# Redesigning a minibinder for a VRR-NUC domain

The surface this binder covers is mostly helical, mixing charged side chains with hydrophobic ones. It belongs to a VRR-NUC domain-containing protein from Actinomycetes, and the 94-residue minibinder meets it with a set of β-strands. Every structure and binding verdict here comes from computation, with nothing measured.

Target: MTEEQFRRHVRKIAALRGWTLAYHTHNSQRSDAGWPDEVYGHPKTRRTIFAEFKSNTGRLRPEQRDWLRHLAACGFETALWRPKDLDLIVTVLAPNGPRAQLPEHF

Starting binder: KKELKIIYNPGDDFIIIGKKPKSEEEAKEIAKKFVEEKYGKKYADTLKLTEELLIESNSEISESSLIILILTFEYKDKDGNIKEIDVFSEKIIN

Predicted complex (target, then binder):
């Protein structure tokens, strides 16, 4: 599954669960290097998730890691999502689902 | 019981239709009826399945398993543009 296919599928699941797409980076010239691919907002539960998408083998660039760490340290829900994580993603996006978290030892 | 929701998202709009389909054929009929009611039979007749996504989720948090099936159909609208409609099916296994 390509990164783009995967992101599209997650967007469909998120929309079904009431998550609005607050921001999607289409052009890196409009954002700092490594800024997360998508921001999801869920108004009813007042949740916001910053998500970076990769294929199962895609490498995370250092600036992407730094952004995710910084946003997590600021208290935001943050995620690095790969197709292999789809079970967890569905759980996180469910109503009253757990917080999105970065992988261990991130 | 929660109804099945169909999300159709051309830009900022989406449409939610609640029904849990039992098969690909039932999902196609749901999507076809939706397109027919919204846009007319000639547009509904262009409907075809283009993608199937099956997700099996074993949530440690919810103590249950979840099966999500998303069937994506394409159709032509009145302007000749290709549009998508998704039929979502969800089954919770306790």

Mutations always refer to the binder. Each variant is built on, and compared with, the best design so far, called the template.

## 1. S64E/D86S/F88I

Problem: Binder S64 has no lasting target contact, D86 forms a salt bridge with target K12, and F88 rests against target L16. What does replacing all three do?

Solution: The variant is a better predicted binder and becomes the template. S86 hydrogen-bonds to target K12, I88 reaches both K12 and L16, and E64 finds no steady partner. Branched isoleucine may fit this patch more snugly, though no mutation is isolated.

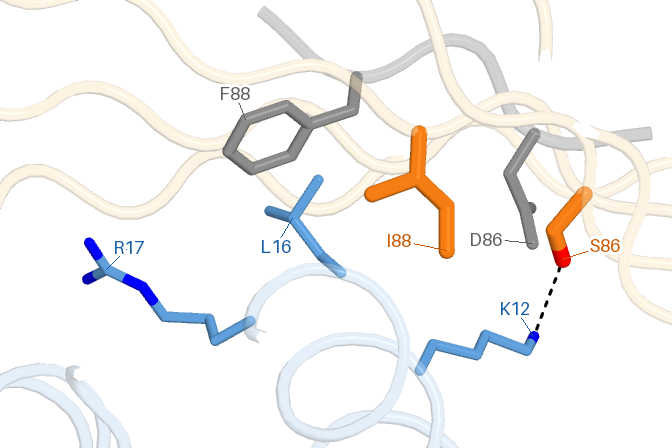
F88I and D86S near target K12, L16 and R17, with old side chains gray, new ones orange and target residues blue. Throughout, dashed lines are the polar contacts of just the one model drawn; only those that persist from model to model count as bonds in the text.

## 2. S57H

Problem: Binder S57, on strand 3, touches target V90. How does histidine compare?

Solution: It brings a predicted gain and is kept. H57 hydrogen-bonds to target D87 and lies against D87, V90 and T91, while binder S59 and I61 now reach T91. The ring probably helps by offering both a polar edge and a packing face.

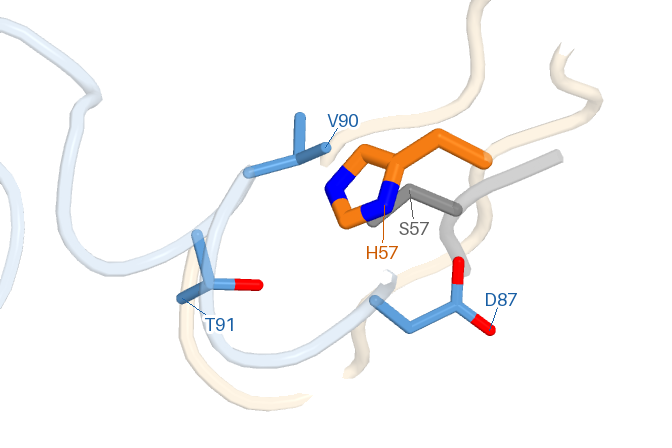
S57H beside target D87, V90 and T91.

## 3. L53V/I70V/E84R

Problem: Binder L53 leans on target H9 and I70 on K12, while E84 grazes R8 and K12. What follows from two shorter side chains and a charge reversal?

Solution: The predicted loss is large, and the binder cannot be placed reliably. With no contacts to inspect, lost packing and repulsion from the target's positive charges are only guesses.

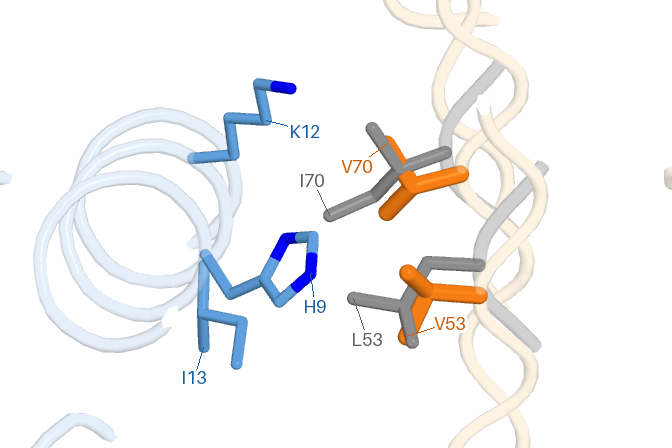
I70V and L53V with target H9, K12 and I13.

## 4. H57N/E64K/S86D

Problem: In the current template, binder H57 hydrogen-bonds to target D87, S86 does so to K12, and E64 now pairs with R17. How do these replacements fare?

Solution: This is a far poorer predicted binder. N57 bonds to the backbone of target D87 and loses T91, and K64 has no partner. D86 regains its salt bridge, so the missing ring or the reversed charge seems the likelier cause.

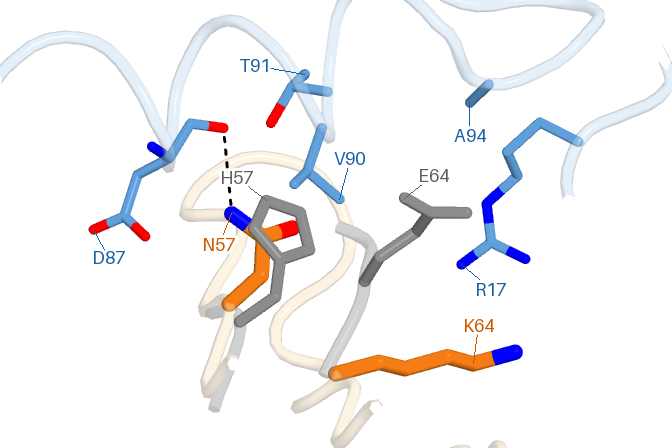
H57N and E64K amid target R17, D87, V90 and T91.

## 5. E64Y/I68D/S86W

Problem: Binder E64 pairs with target R17, I68 covers L16 and V90, and S86 bonds to K12. What do two aromatics and an aspartate change?

Solution: The score hardly moves, and the template stays. The binder settles differently, with Y64 against target T91 and the N96–P98 loop, W86 against K12, and D68 out of contact. New packing may offset what is lost.

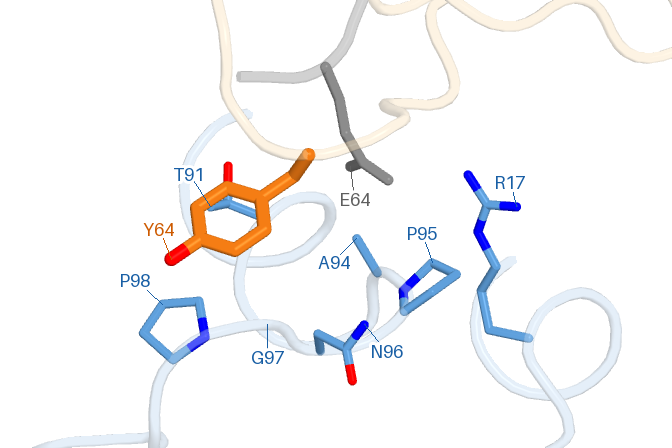
E64Y with target R17, T91 and the A94–P98 loop.

## 6. S62T/L71V

Problem: Binder loop residue S62 only brushes target T91, and L71 makes no regular target contact. What happens when both become β-branched?

Solution: The pair is superior by the score and enters the template. T62 nestles against target A94 and N96, while V71 stays off the interface. Threonine's extra methyl group is the likely contributor, although an indirect effect of V71 remains possible.

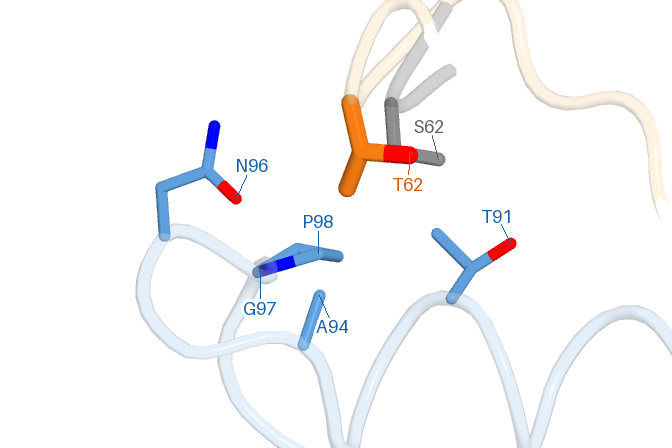
S62T near target T91, A94 and N96.

## 7. E56L/H57Q/E84Q

Problem: Binder E56 skims target D87, H57 bonds to it, and E84 now forms salt bridges with R8 and K12. What is the effect of these neutral replacements?

Solution: A large predicted loss follows. Q84 gives up both salt bridges, and L56 remains peripheral. Q57 bonds to target T91 and the D87 backbone but packs only against V90. Lost charge pairing and reduced packing could both matter.

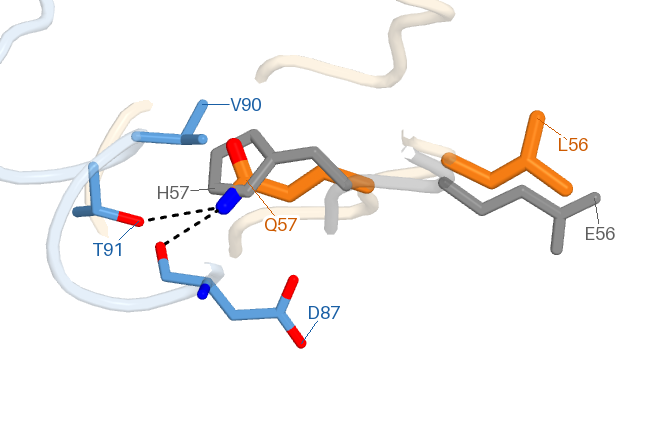
H57Q and E56L by target D87, V90 and T91.

## 8. N58Y

Problem: Binder N58 has only glancing contact with target D87. Does tyrosine make a difference?

Solution: Predicted binding is essentially unchanged, so N58 stays. Y58 is just as marginal, probably because strand side chains alternate and this one points away from its neighbor H57.

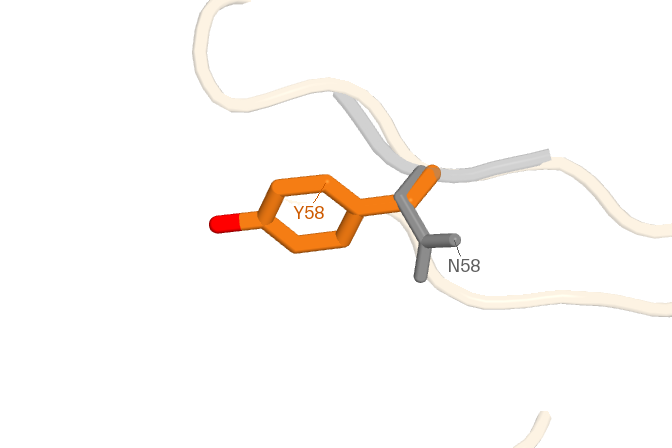
N58Y, with no target residue close enough to draw.

## 9. E56Q

Problem: Binder E56 sits at the fringe of target D87. Does its charge matter?

Solution: The variant is level by the score and is not adopted. Q56 hardly meets the target either, suggesting that the two acids were too distant to repel much.

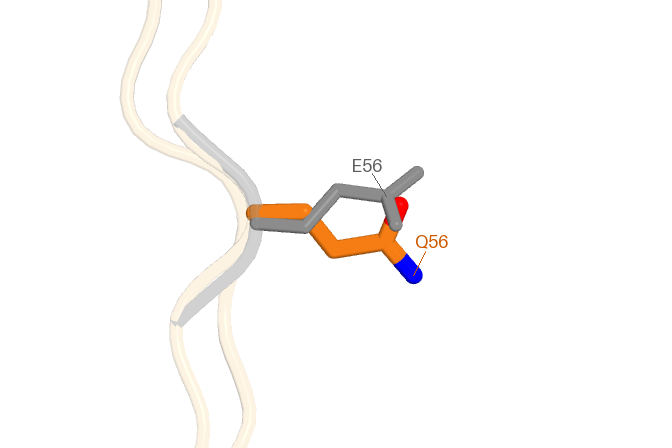
E56Q, with no target residue near enough to show.

## 10. I15D/L53N/I61A

Problem: Binder I15 contacts target K12, L53 contacts H9, and I61 contacts T91 and P98. How do smaller or more polar residues perform?

Solution: They make a much poorer predicted binder. Its position changes, D15 disengages, and A61 scarcely reaches target T91. N53 adds a hydrogen bond to H9, which apparently cannot repay the hydrophobic contact lost.

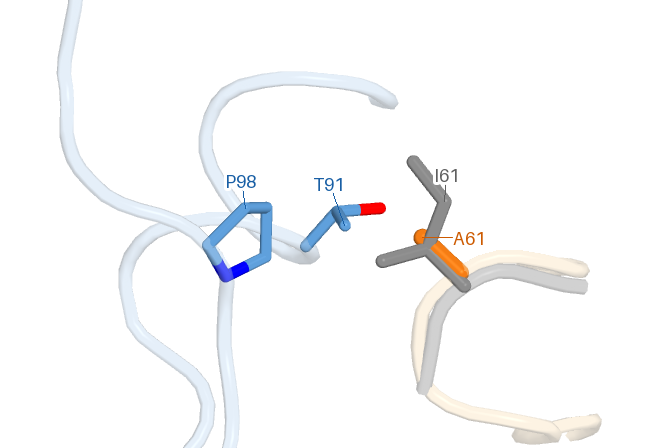
I61A opposite target T91 and P98.

## 11. I15R/L53F

Problem: Binder I15 and L53 lie against target K12 and H9, respectively. What about larger side chains?

Solution: The variant is inferior by the score. F53 spreads across target M1, H9 and L86, but R15 holds no contact and binder I17 leaves target L16. The cost may come from position 15, though phenylalanine is not tested alone.

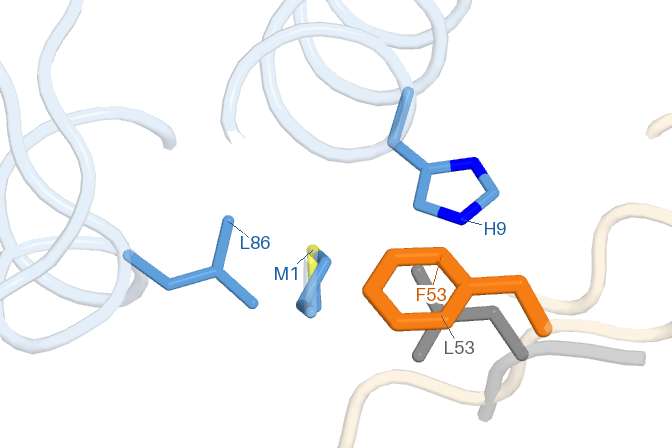
L53F among target M1, H9 and L86.

## 12. I15E/E56L/E64G

Problem: Binder I15 touches target K12, E56 borders D87, and E64 pairs with R17. Where does this combination lead?

Solution: It leads to a large predicted loss. The binder repositions, and neither E15 nor G64 engages the target. All three charged replacements of I15 coincide with binder I17 leaving target L16, suggesting that isoleucine helps seat strand 2.

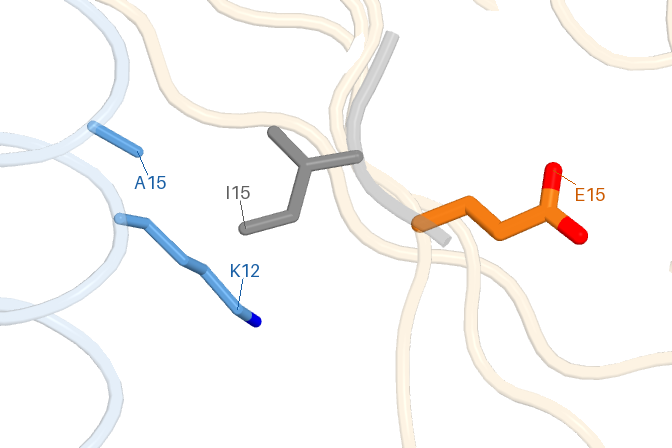
I15E near target K12 and A15.

## 13. H57W

Problem: Binder H57 spans target D87, V90 and T91. How does a larger ring fare?

Solution: Tryptophan gives a far poorer predicted binder. W57 touches the same residues and hydrogen-bonds to T91, but binder I68 loses target V90. Like asparagine and glutamine, it bonds to the D87 backbone, so histidine's size and bonding geometry may be what suits this spot.

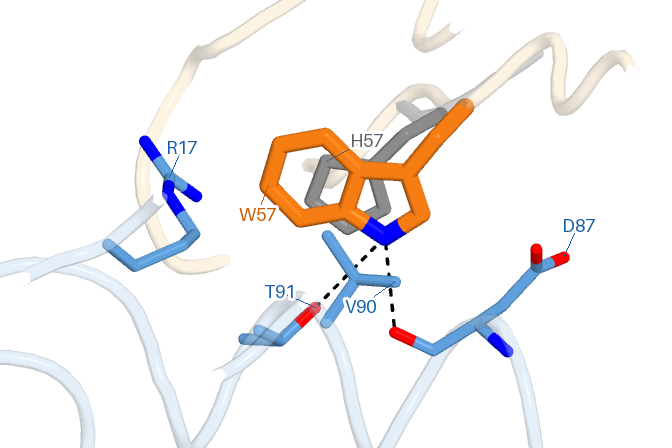
W57 replacing histidine, with target R17, D87, V90 and T91.

## 14. D12F/E24L/T62S

Problem: Binder D12 and E24 lack stable target contacts, while T62 meets target A94 and N96. What do two hydrophobic residues and a return to serine do?

Solution: The result is a predicted loss. F12 reaches target R11 and L24 stays uninvolved, but S62 lets go of A94 and N96. This fits a role for threonine's methyl group without isolating it.

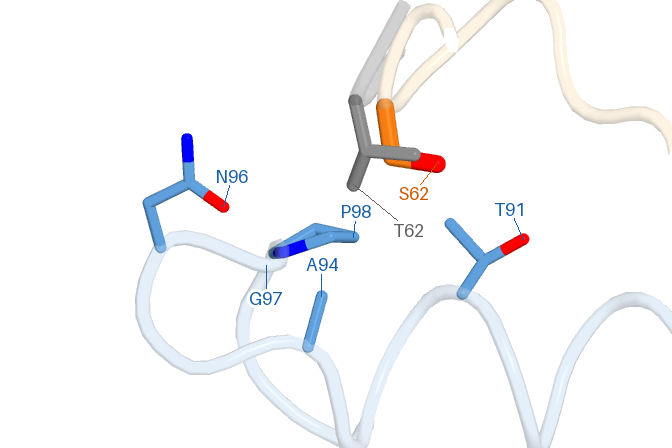
T62S beside target T91, A94 and N96.

## 15. G11D/T72I/I85V

Problem: Binder G11 and I85 have no consistent target partners, and T72 hydrogen-bonds to target K12. How does changing them play out?

Solution: This better predicted binder becomes the template. D11 forms salt bridges with target R7 and R11, I72 lies along K12, and V85 makes no contact. The new charge pairing plausibly outweighs the hydrogen bonds to K12 lost at binder positions 72 and 86.

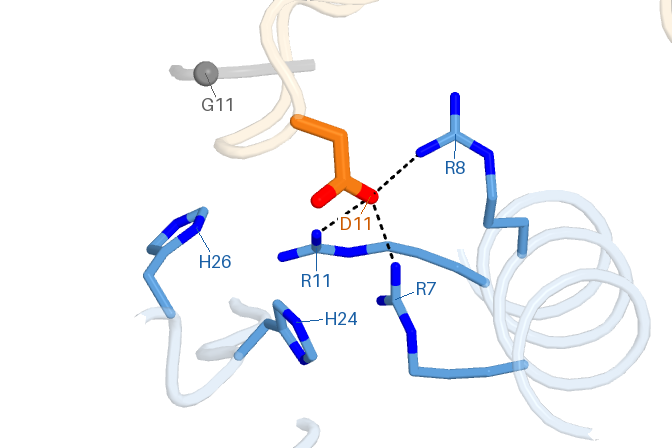
G11D with target R7, R8 and R11.

## 16. D12I

Problem: Binder D12 does not engage the target steadily. What does isoleucine do here?

Solution: It is inferior by the score. I12 merely grazes target R8, while binder D11 loses target R11 and binder I7 loses A15. Aspartate may support the local shape or complement the nearby arginines, consistent with the loss in the D12F variant.

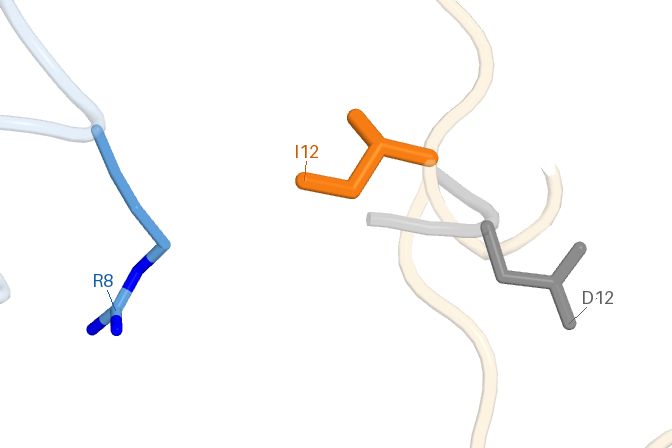
D12I next to target R8.

## 17. N58Q/T62Y/S89F

Problem: Binder N58 and S89 lightly touch target D87 and L16, respectively, and T62 sits against A94 and N96. What comes of enlarging all three?

Solution: The predicted loss is large. None of the new residues keeps a contact, the binder moves, and the hydrogen bonds from H57 to target D87 and S59 to target T91 disappear. Tyrosine may be too bulky at position 62, though the blame could be shared.

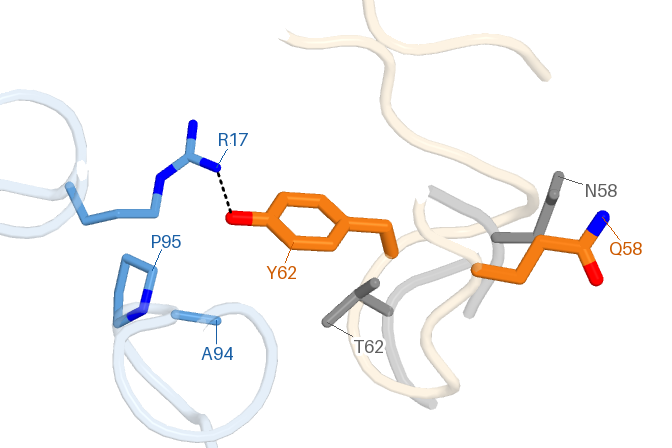
T62Y and N58Q with target R17, A94 and P95, the old binder overlaid on the new pose.

## What this target wants

The best design is variant 15, carrying G11D/S57H/S62T/S64E/L71V/T72I/I85V/D86S/F88I. It is a far better predicted binder than the start, with a confidently modelled interface.

Final binder: KKELKIIYNPDDDFIIIGKKPKSEEEAKEIAKKFVEEKYGKKYADTLKLTEELLIEHNSEITEESLIILIVIFEYKDKDGNIKEVSVISEKIIN

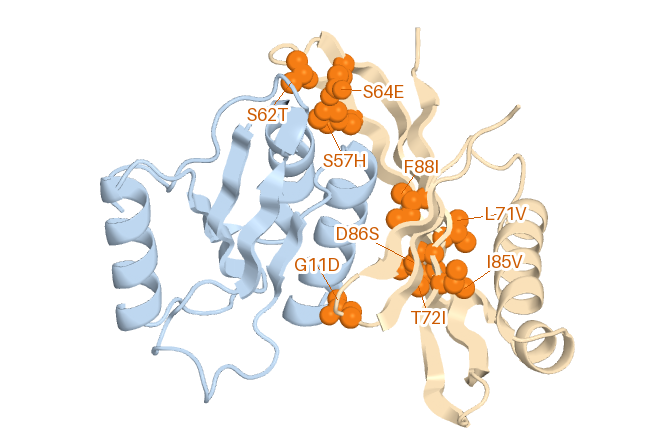
The final complex, with the target pale blue, the binder pale orange and side chains that differ from the start as orange spheres.

The predictions favor acidic residues facing the target's positive charges: binder D11 for R7 and R11, E84 for R8 and K12, and E64 for R17. Between them they favor aliphatic side chains, with binder I15, I70, I72 and I88 around target K12, L53 against H9, I55 against I13 and L86, and I68 across L16 and V90.

Near the target's C-terminus, fit appears to count for more than bulk. The clearest preference is histidine at binder position 57, against target D87, V90 and T91. Binder S59, I61 and T62 extend that contact across T91 and the following loop.

The predictions argue against replacing H57, putting charge at 15, making 12 hydrophobic, removing the acid at 84, or moving away from threonine at 62, although only the lessons at 57 and 12 rest on single mutations. The lone changes at 56 and 58 offer no predicted benefit.